Biochemist: The site on our target, a DUF6974 domain-containing protein from Alphaproteobacteria, runs from an acidic helix through a loop into a strand. How does a nanobody pay for stripping water from so many polar groups?

The target sequence: MLVNFTSGVFRSEKEMELYQFRWSQVRDKYLPLLREQGLVRYAGMKIWNKHGKTQMGWLFEYSDPEAYKRCQSIFKEIEADMGDLELQLTAYRGVVIEDYDWKS

The starting nanobody: QVQLQESGGGLVQAGSSLRLACAATGSTVNIIFTGWYRQAPGKQRGMVAIIFSDGGTRYADSVKGRFTISRDNAKNTVYLQMNSLKPEDTATYYCHARQFIYHGDDSTLLSYWGQGTQVTVSS

Computed backbone of the complex, before any changes:
């Protein structure tokens, strides 16, 4: 199992909100496609503890590294729906070595 | 940096064909997609056709079956072949691209627009 956490820093709160809104308009189309390719879990978040930054985080959990690769073309299509908003991205990727799920 | 230059617009009769070209110059690695968008006076800019880095394509419903997007990687040029043109296709056509710029483990997602080329289709 591979986990990706990506943070995005936007130029303004208005642009971050517009990006989130556009995602909300298309996510019902794309989340099932990603699931079919091996996305196991998705969580989007607004990052609140980084002073002076307008920042979101996205957690993606994949069944294996090949699932991550299969999803990349779908993410390119998602970006075509997100408009022309610019952002700075930082990504962390790791293989899961401990996994506890108290919600199931 | 990427610069986009459109060409191939003009005035044509309904039913005619035109081929638009979008030449990209500068650092063109990691472009996610290149596409054509159009805007008529008083209307919002809308997607016409997109070609993704893996070769996949997307078309607006109003142009499916009439327009074809293609890419020549040797020339860094994306083409829009427009067949069976209608007066409703009259617009300024813009080339648009999005690009990842990598800085080690970080990246920046950027957007570029061309200046536009006019297509006018008379009845």

Structural biologist: It has to offer them new partners. All structures and binding effects here come from prediction, not laboratory measurement. Numbering is sequential along each chain, without an antibody scheme. Initially, CDR1 and CDR2 meet the target's helix around Ala80, while CDR3 follows its loop and strand from Gly83 to Thr90. Each round mutates the baseline, the best binder so far.

Biochemist: Tell me plainly whether F100Q/D105N, in CDR3, helps or harms binding.

Structural biologist: It helps, by prediction, and becomes the baseline. The binder's Asn105 makes a backbone-to-backbone hydrogen bond with target Ala91, which aspartate only grazed. Gln100 largely gives up phenylalanine's contact with target Leu89, which the binder's Leu109 now reaches. Neither mutation can take sole credit.

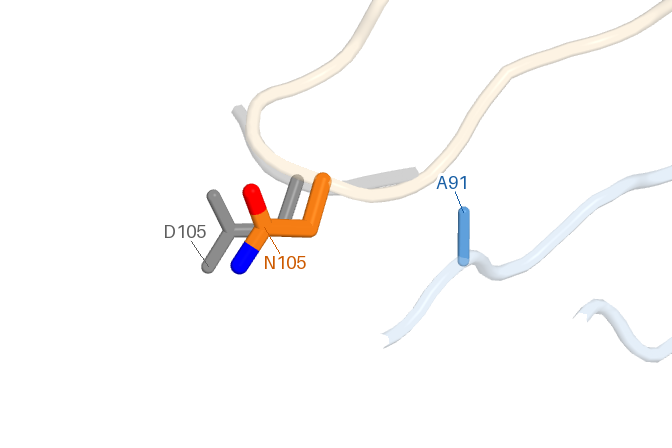
D105N beside target Ala91, with the old side chain gray, the new one orange and target residues blue. In every panel, a dashed line is a polar contact in that particular model; the description keeps to bonds found in a majority of the models.

Biochemist: Does the L109Y variant hold on as well as before?

Structural biologist: No, it is predicted to hold less well. This CDR3 residue keeps its backbone bond to target Leu87 and its contacts with Leu87 and Leu89, and adds Glu79. Perhaps a flat ring fits those leucines less comfortably.

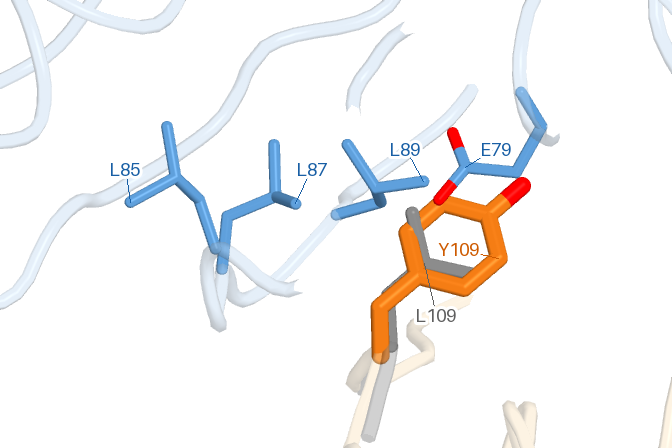
L109Y with target Glu79, Leu85, Leu87 and Leu89.

Biochemist: Estimate whether F52Y/N105F improves, impairs or maintains binding.

Structural biologist: It likely impairs it severely, with no reliable complex predicted. The binder's Phe52, in CDR2, lay against target Lys76, Glu77 and Ala80, and Asn105 paired with Ala91. Either replacement could be responsible.

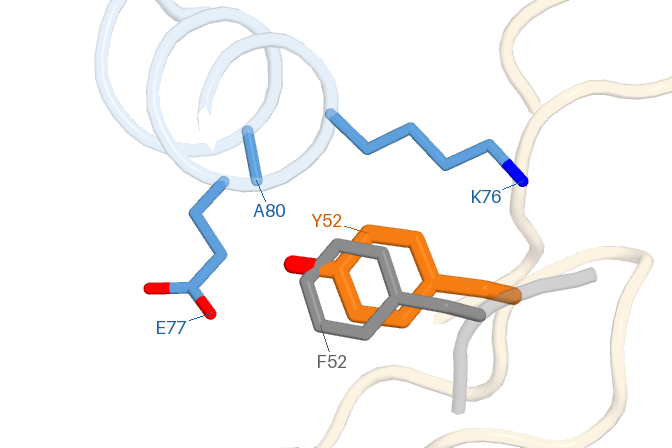
F52Y with target Lys76, Glu77 and Ala80.

Biochemist: Would ordering F33Y give me a better binder?

Structural biologist: No, a worse one is expected. In CDR1, tyrosine keeps phenylalanine's contact with target Ala80 and adds a hydrogen bond to the Gly83 backbone. That bond may not repay the cost of taking a hydroxyl out of water.

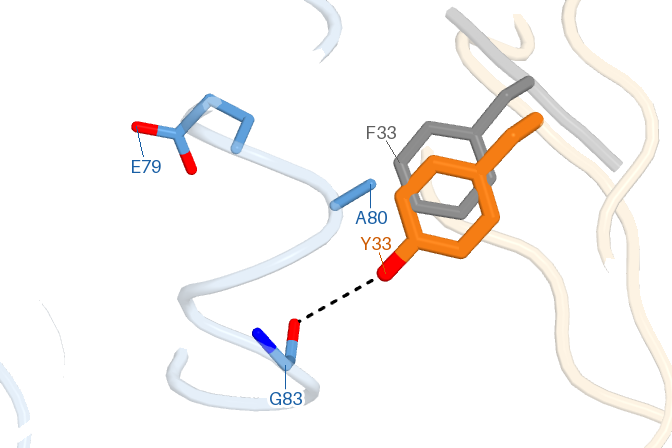
F33Y with target Glu79, Ala80 and Gly83.

Biochemist: Categorise R98S/S107V by its effect on affinity.

Structural biologist: Strongly affinity-reducing in the prediction, which finds no convincing placement. In CDR3, Arg98 formed a salt bridge with target Glu79 and bonded to the Leu85 backbone, while Ser107 paired with the backbone of target Leu89. Serine cannot replace that salt bridge, though the valine may also hurt.

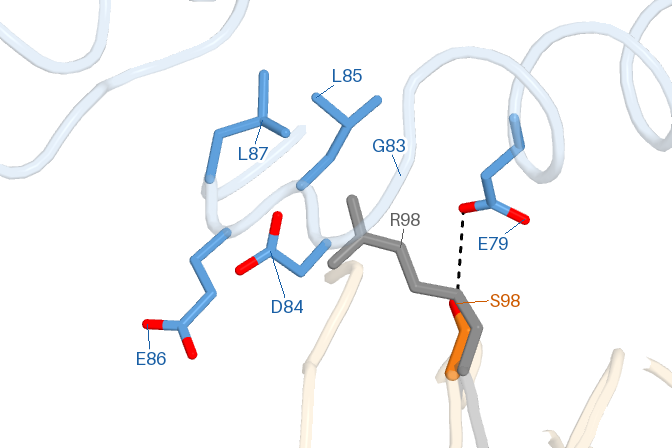
R98S with target Glu79 and the stretch from Gly83 to Leu87.

Biochemist: Verdict on D106I/S111G?

Structural biologist: Neutral, as modelled, so the baseline stays. In CDR3, Ile106 trades aspartate's hydrogen bond to target Thr90 for packing against Gln88 and Thr90. Gly111 loses serine's contacts with target Asp84 and Glu86, while the binder's Arg98 and Asn105 gain hydrogen bonds. Gains and losses may cancel.

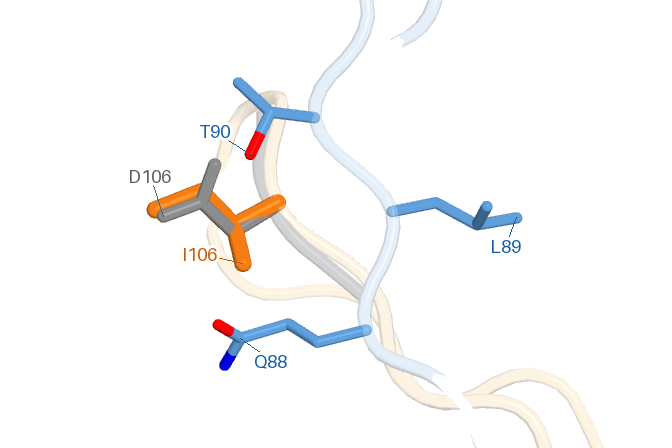
D106I with target Gln88, Leu89 and Thr90.

Biochemist: Does F33Q help or harm?

Structural biologist: It harms predicted binding greatly. Glutamine loses the ring's contact with target Ala80, and CDR3 loses some packing against target Asp84 and Glu86. Alanine's methyl group probably needs a nonpolar partner.

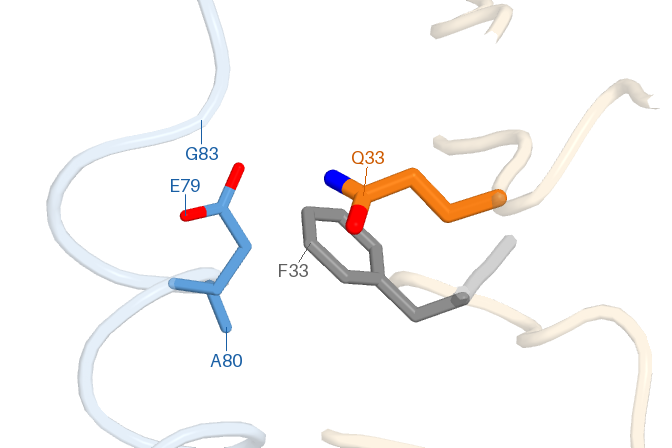
F33Q with target Glu79, Ala80 and Gly83.

Biochemist: Does N105Q hold on as well as the baseline?

Structural biologist: Yes, about as well in the model, and we keep asparagine. The longer amide merely brushes target Ala91, so the backbone bond there seems dispensable in this design.

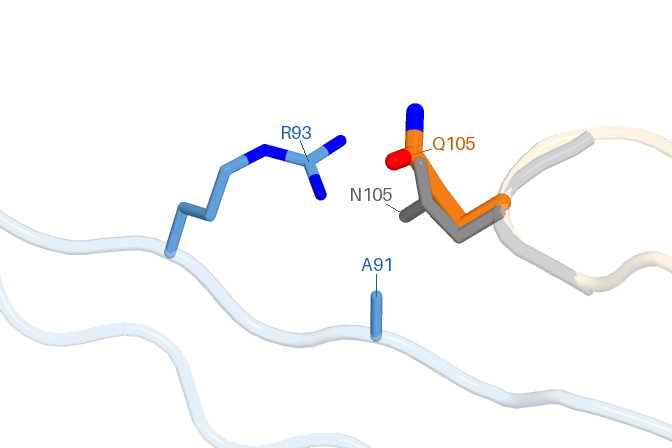
N105Q with target Ala91 and Arg93.

Biochemist: Your estimate for H96E/S107I?

Structural biologist: It likely impairs binding badly; the model cannot place the nanobody with confidence. The binder's His96, at the base of CDR3, sat near target Gly83 and Asp84, where glutamate could be repelled. Ile107 might also disturb the pairing with target Leu89, and the effects cannot be separated.

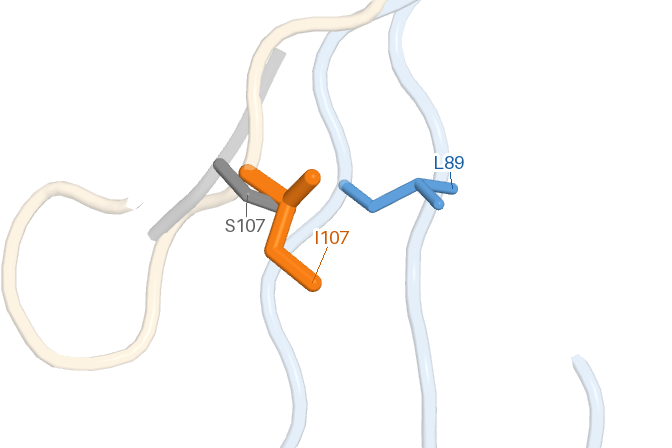
S107I beside target Leu89.

Biochemist: Would ordering L109F get me a better binder?

Structural biologist: No, a much worse one, by prediction. Like tyrosine, it retains target Leu87 and Leu89 and adds Glu79, but the binder's Ser111 loses its backbone bond to target Glu86. Both rings underperform leucine, suggesting that shape matters more than added surface.

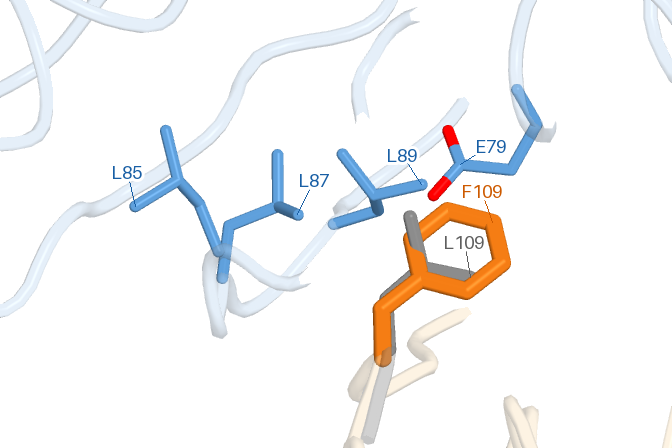
L109F with target Glu79, Leu85, Leu87 and Leu89.

Biochemist: Which category for I50T?

Structural biologist: Affinity-reducing, as computed. In CDR2, isoleucine lightly touched target Ala80, and threonine makes no lasting contact. So small a loss hardly explains the result; Ile50 may also support neighbouring binder side chains.

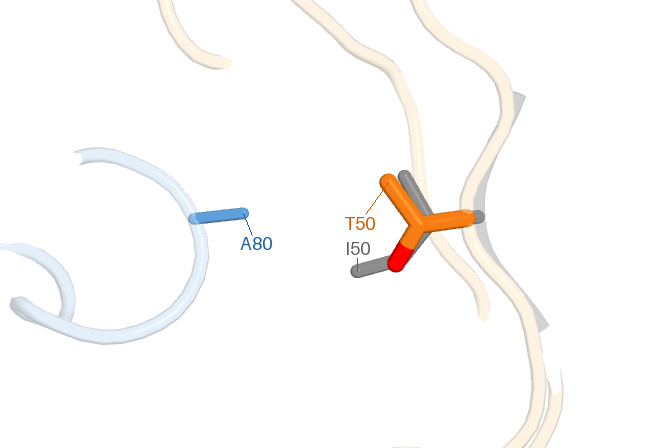
I50T near target Ala80.

Biochemist: And the verdict on F52E?

Structural biologist: Highly detrimental in the prediction, leaving no trustworthy pose. It removes the ring spanning target Lys76, Glu77 and Ala80 and adds negative charge beside an acidic helix, both plausible causes.

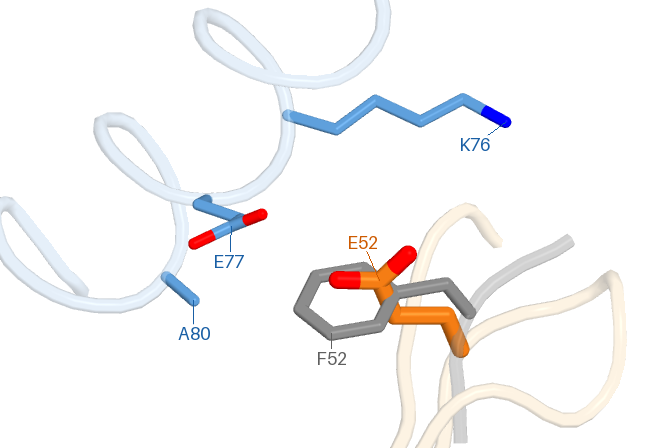
F52E with target Lys76, Glu77 and Ala80.

Biochemist: Plainly, does R98K help or harm?

Structural biologist: It helps predicted binding and joins the baseline. Lysine keeps the salt bridge to target Glu79 and the bond to the Leu85 backbone, and also bonds to the Gly83 backbone, though arginine's packing against Asp84 goes. Its compact ammonium group may fit better among the loop's carbonyls.

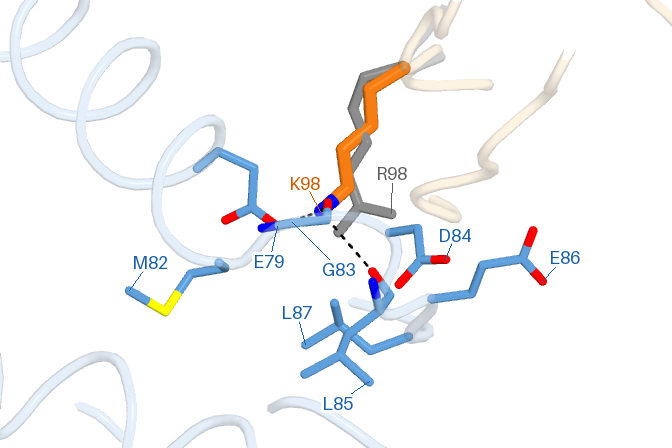
R98K with target Glu79 and the stretch from Met82 to Leu87.

Biochemist: Does S53T/R58E hold on as well as that?

Structural biologist: No, it is expected to hold far less well, and no dependable complex emerges. In CDR2, Ser53 hydrogen-bonded to target Lys76, while Arg58 bonded to target Tyr30 and formed salt bridges with Glu77 and Asp81. Charge reversal is the likelier culprit, but neither mutation is tested alone.

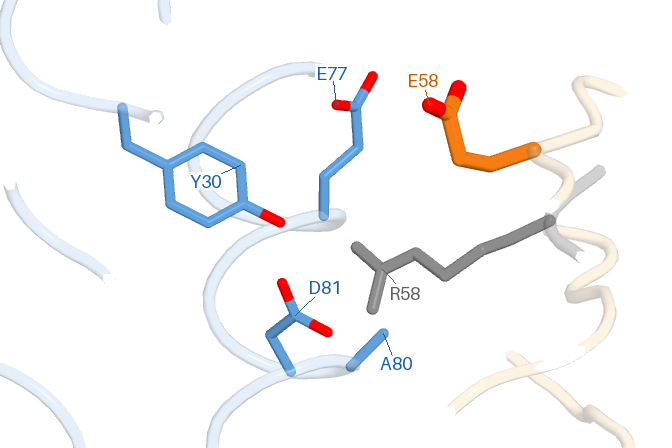
R58E with target Tyr30, Glu77, Ala80 and Asp81.

Biochemist: Estimate the effect of F33W.

Structural biologist: It is predicted to impair binding sharply. Tryptophan keeps target Ala80 but loses Glu79, which phenylalanine touches in this baseline. The binder's Ser111 and framework Trp113 also lose hydrogen bonds to target Asp84, so the bulkier ring may displace the loop.

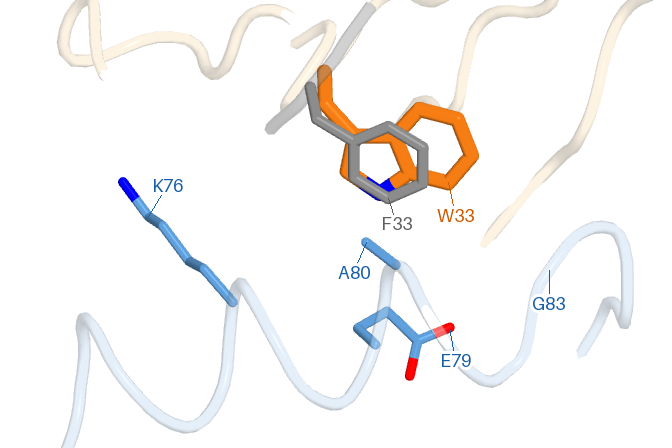
F33W with target Lys76, Glu79, Ala80 and Gly83.

Biochemist: Would ordering D106S give me a better binder?

Structural biologist: Yes, a better one by prediction, and it becomes the baseline. Serine keeps the hydrogen bond to target Thr90 with less packing, and the binder's Asn105 regains bonding to the target's Ala91 backbone. A small, neutral hydroxyl may serve threonine at a lower desolvation cost than a carboxylate.

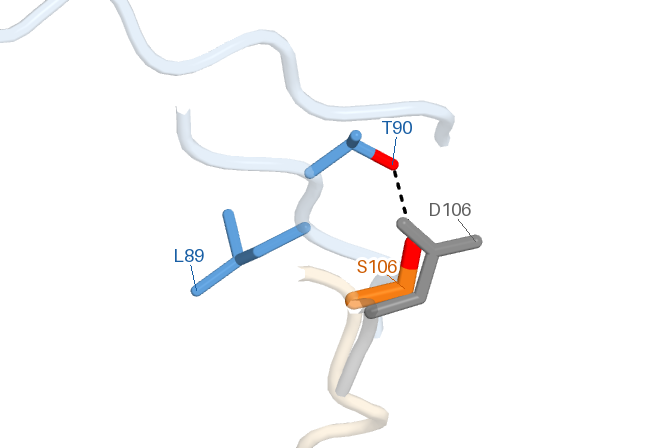
D106S with target Leu89 and Thr90.

Biochemist: Categorise S107P.

Structural biologist: Severely affinity-reducing, as modelled, without a credible binding arrangement. The binder's Ser107 paired with the backbone of target Leu89. Proline lacks an amide hydrogen and restricts the chain, so it probably breaks that pairing.

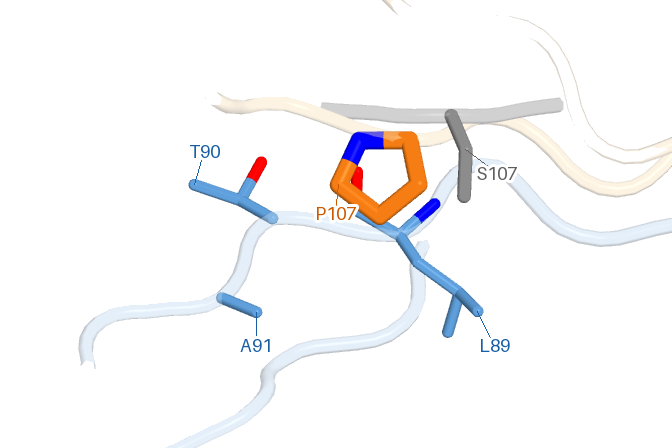
S107P with target Leu89, Thr90 and Ala91.

Biochemist: Verdict on I50V/N105G?

Structural biologist: Very detrimental, the model says. Val50 loses the light contact with target Ala80, Gly105 loses asparagine's bonds to target Ala91, and the binder's Trp113 releases target Asp84. Glycine may loosen CDR3, but the shorter Val50 could share the blame.

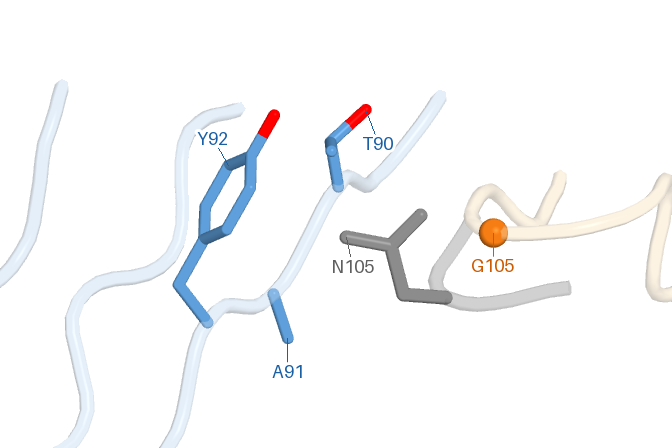
N105G with target Thr90, Ala91 and Tyr92.

Biochemist: Tell me whether D54E/R58Q helps or harms.

Structural biologist: It harms predicted binding. In CDR2, Glu54 gains a salt bridge to target Lys76, where aspartate only skimmed Ser73. Gln58, however, gives up arginine's bonds to target Tyr30, Glu77 and Asp81, and that loss probably outweighs the gain.

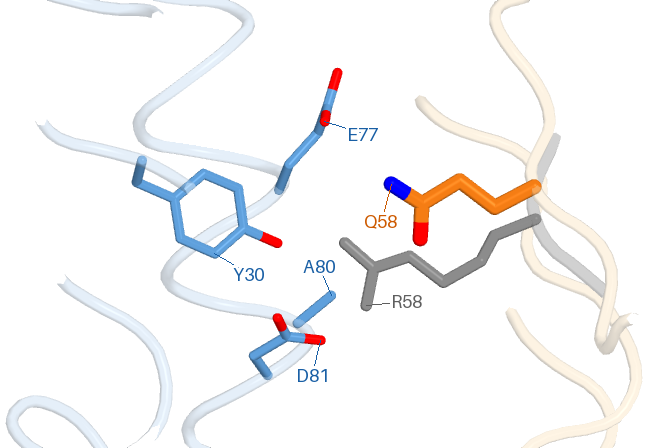
R58Q with target Tyr30, Glu77, Ala80 and Asp81.

Biochemist: Which design comes out best overall?

Structural biologist: The one carrying R98K/F100Q/D105N/D106S. Its interface is confidently modelled, and it is predicted to bind far better than the starting nanobody.

Its sequence: QVQLQESGGGLVQAGSSLRLACAATGSTVNIIFTGWYRQAPGKQRGMVAIIFSDGGTRYADSVKGRFTISRDNAKNTVYLQMNSLKPEDTATYYCHAKQQIYHGNSSTLLSYWGQGTQVTVSS

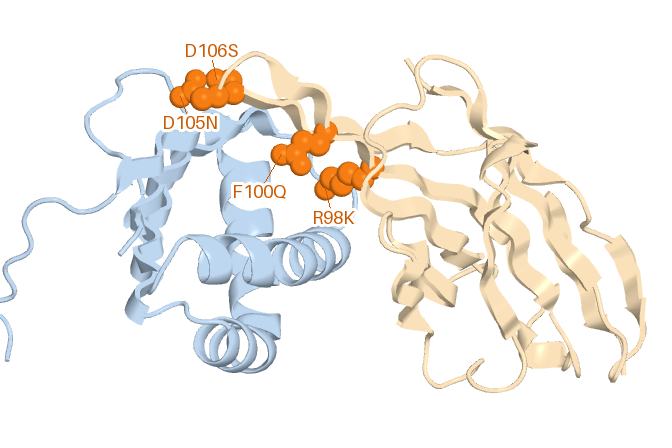
The final complex, with the target pale blue, the binder pale orange and side chains that differ from the start as orange spheres.

Biochemist: So what does this target want from a binder?

Structural biologist: Against the helix, the predictions favor the binder's Phe33 and Phe52 around target Ala80, with Ile50 nearby. They favor positive charge facing the acids: Arg58 for target Glu77 and Asp81, and Lys98 for target Glu79 and the loop backbone. Along the strand, they favor backbone pairing through the binder's Ser107 and Leu109, with leucine against target Leu87 and Leu89, a neutral amide at binder position 105 and serine at 106. The binder's His96, Ser111 and Trp113 surround target Asp84.

They disfavor polar or larger replacements for Phe33, rings at 109, glutamate at 52 and proline at 107. Paired mutations also warn, less directly, against losing either positive charge or putting branched side chains at 107. An extra contact alone is no guarantee of better predicted binding.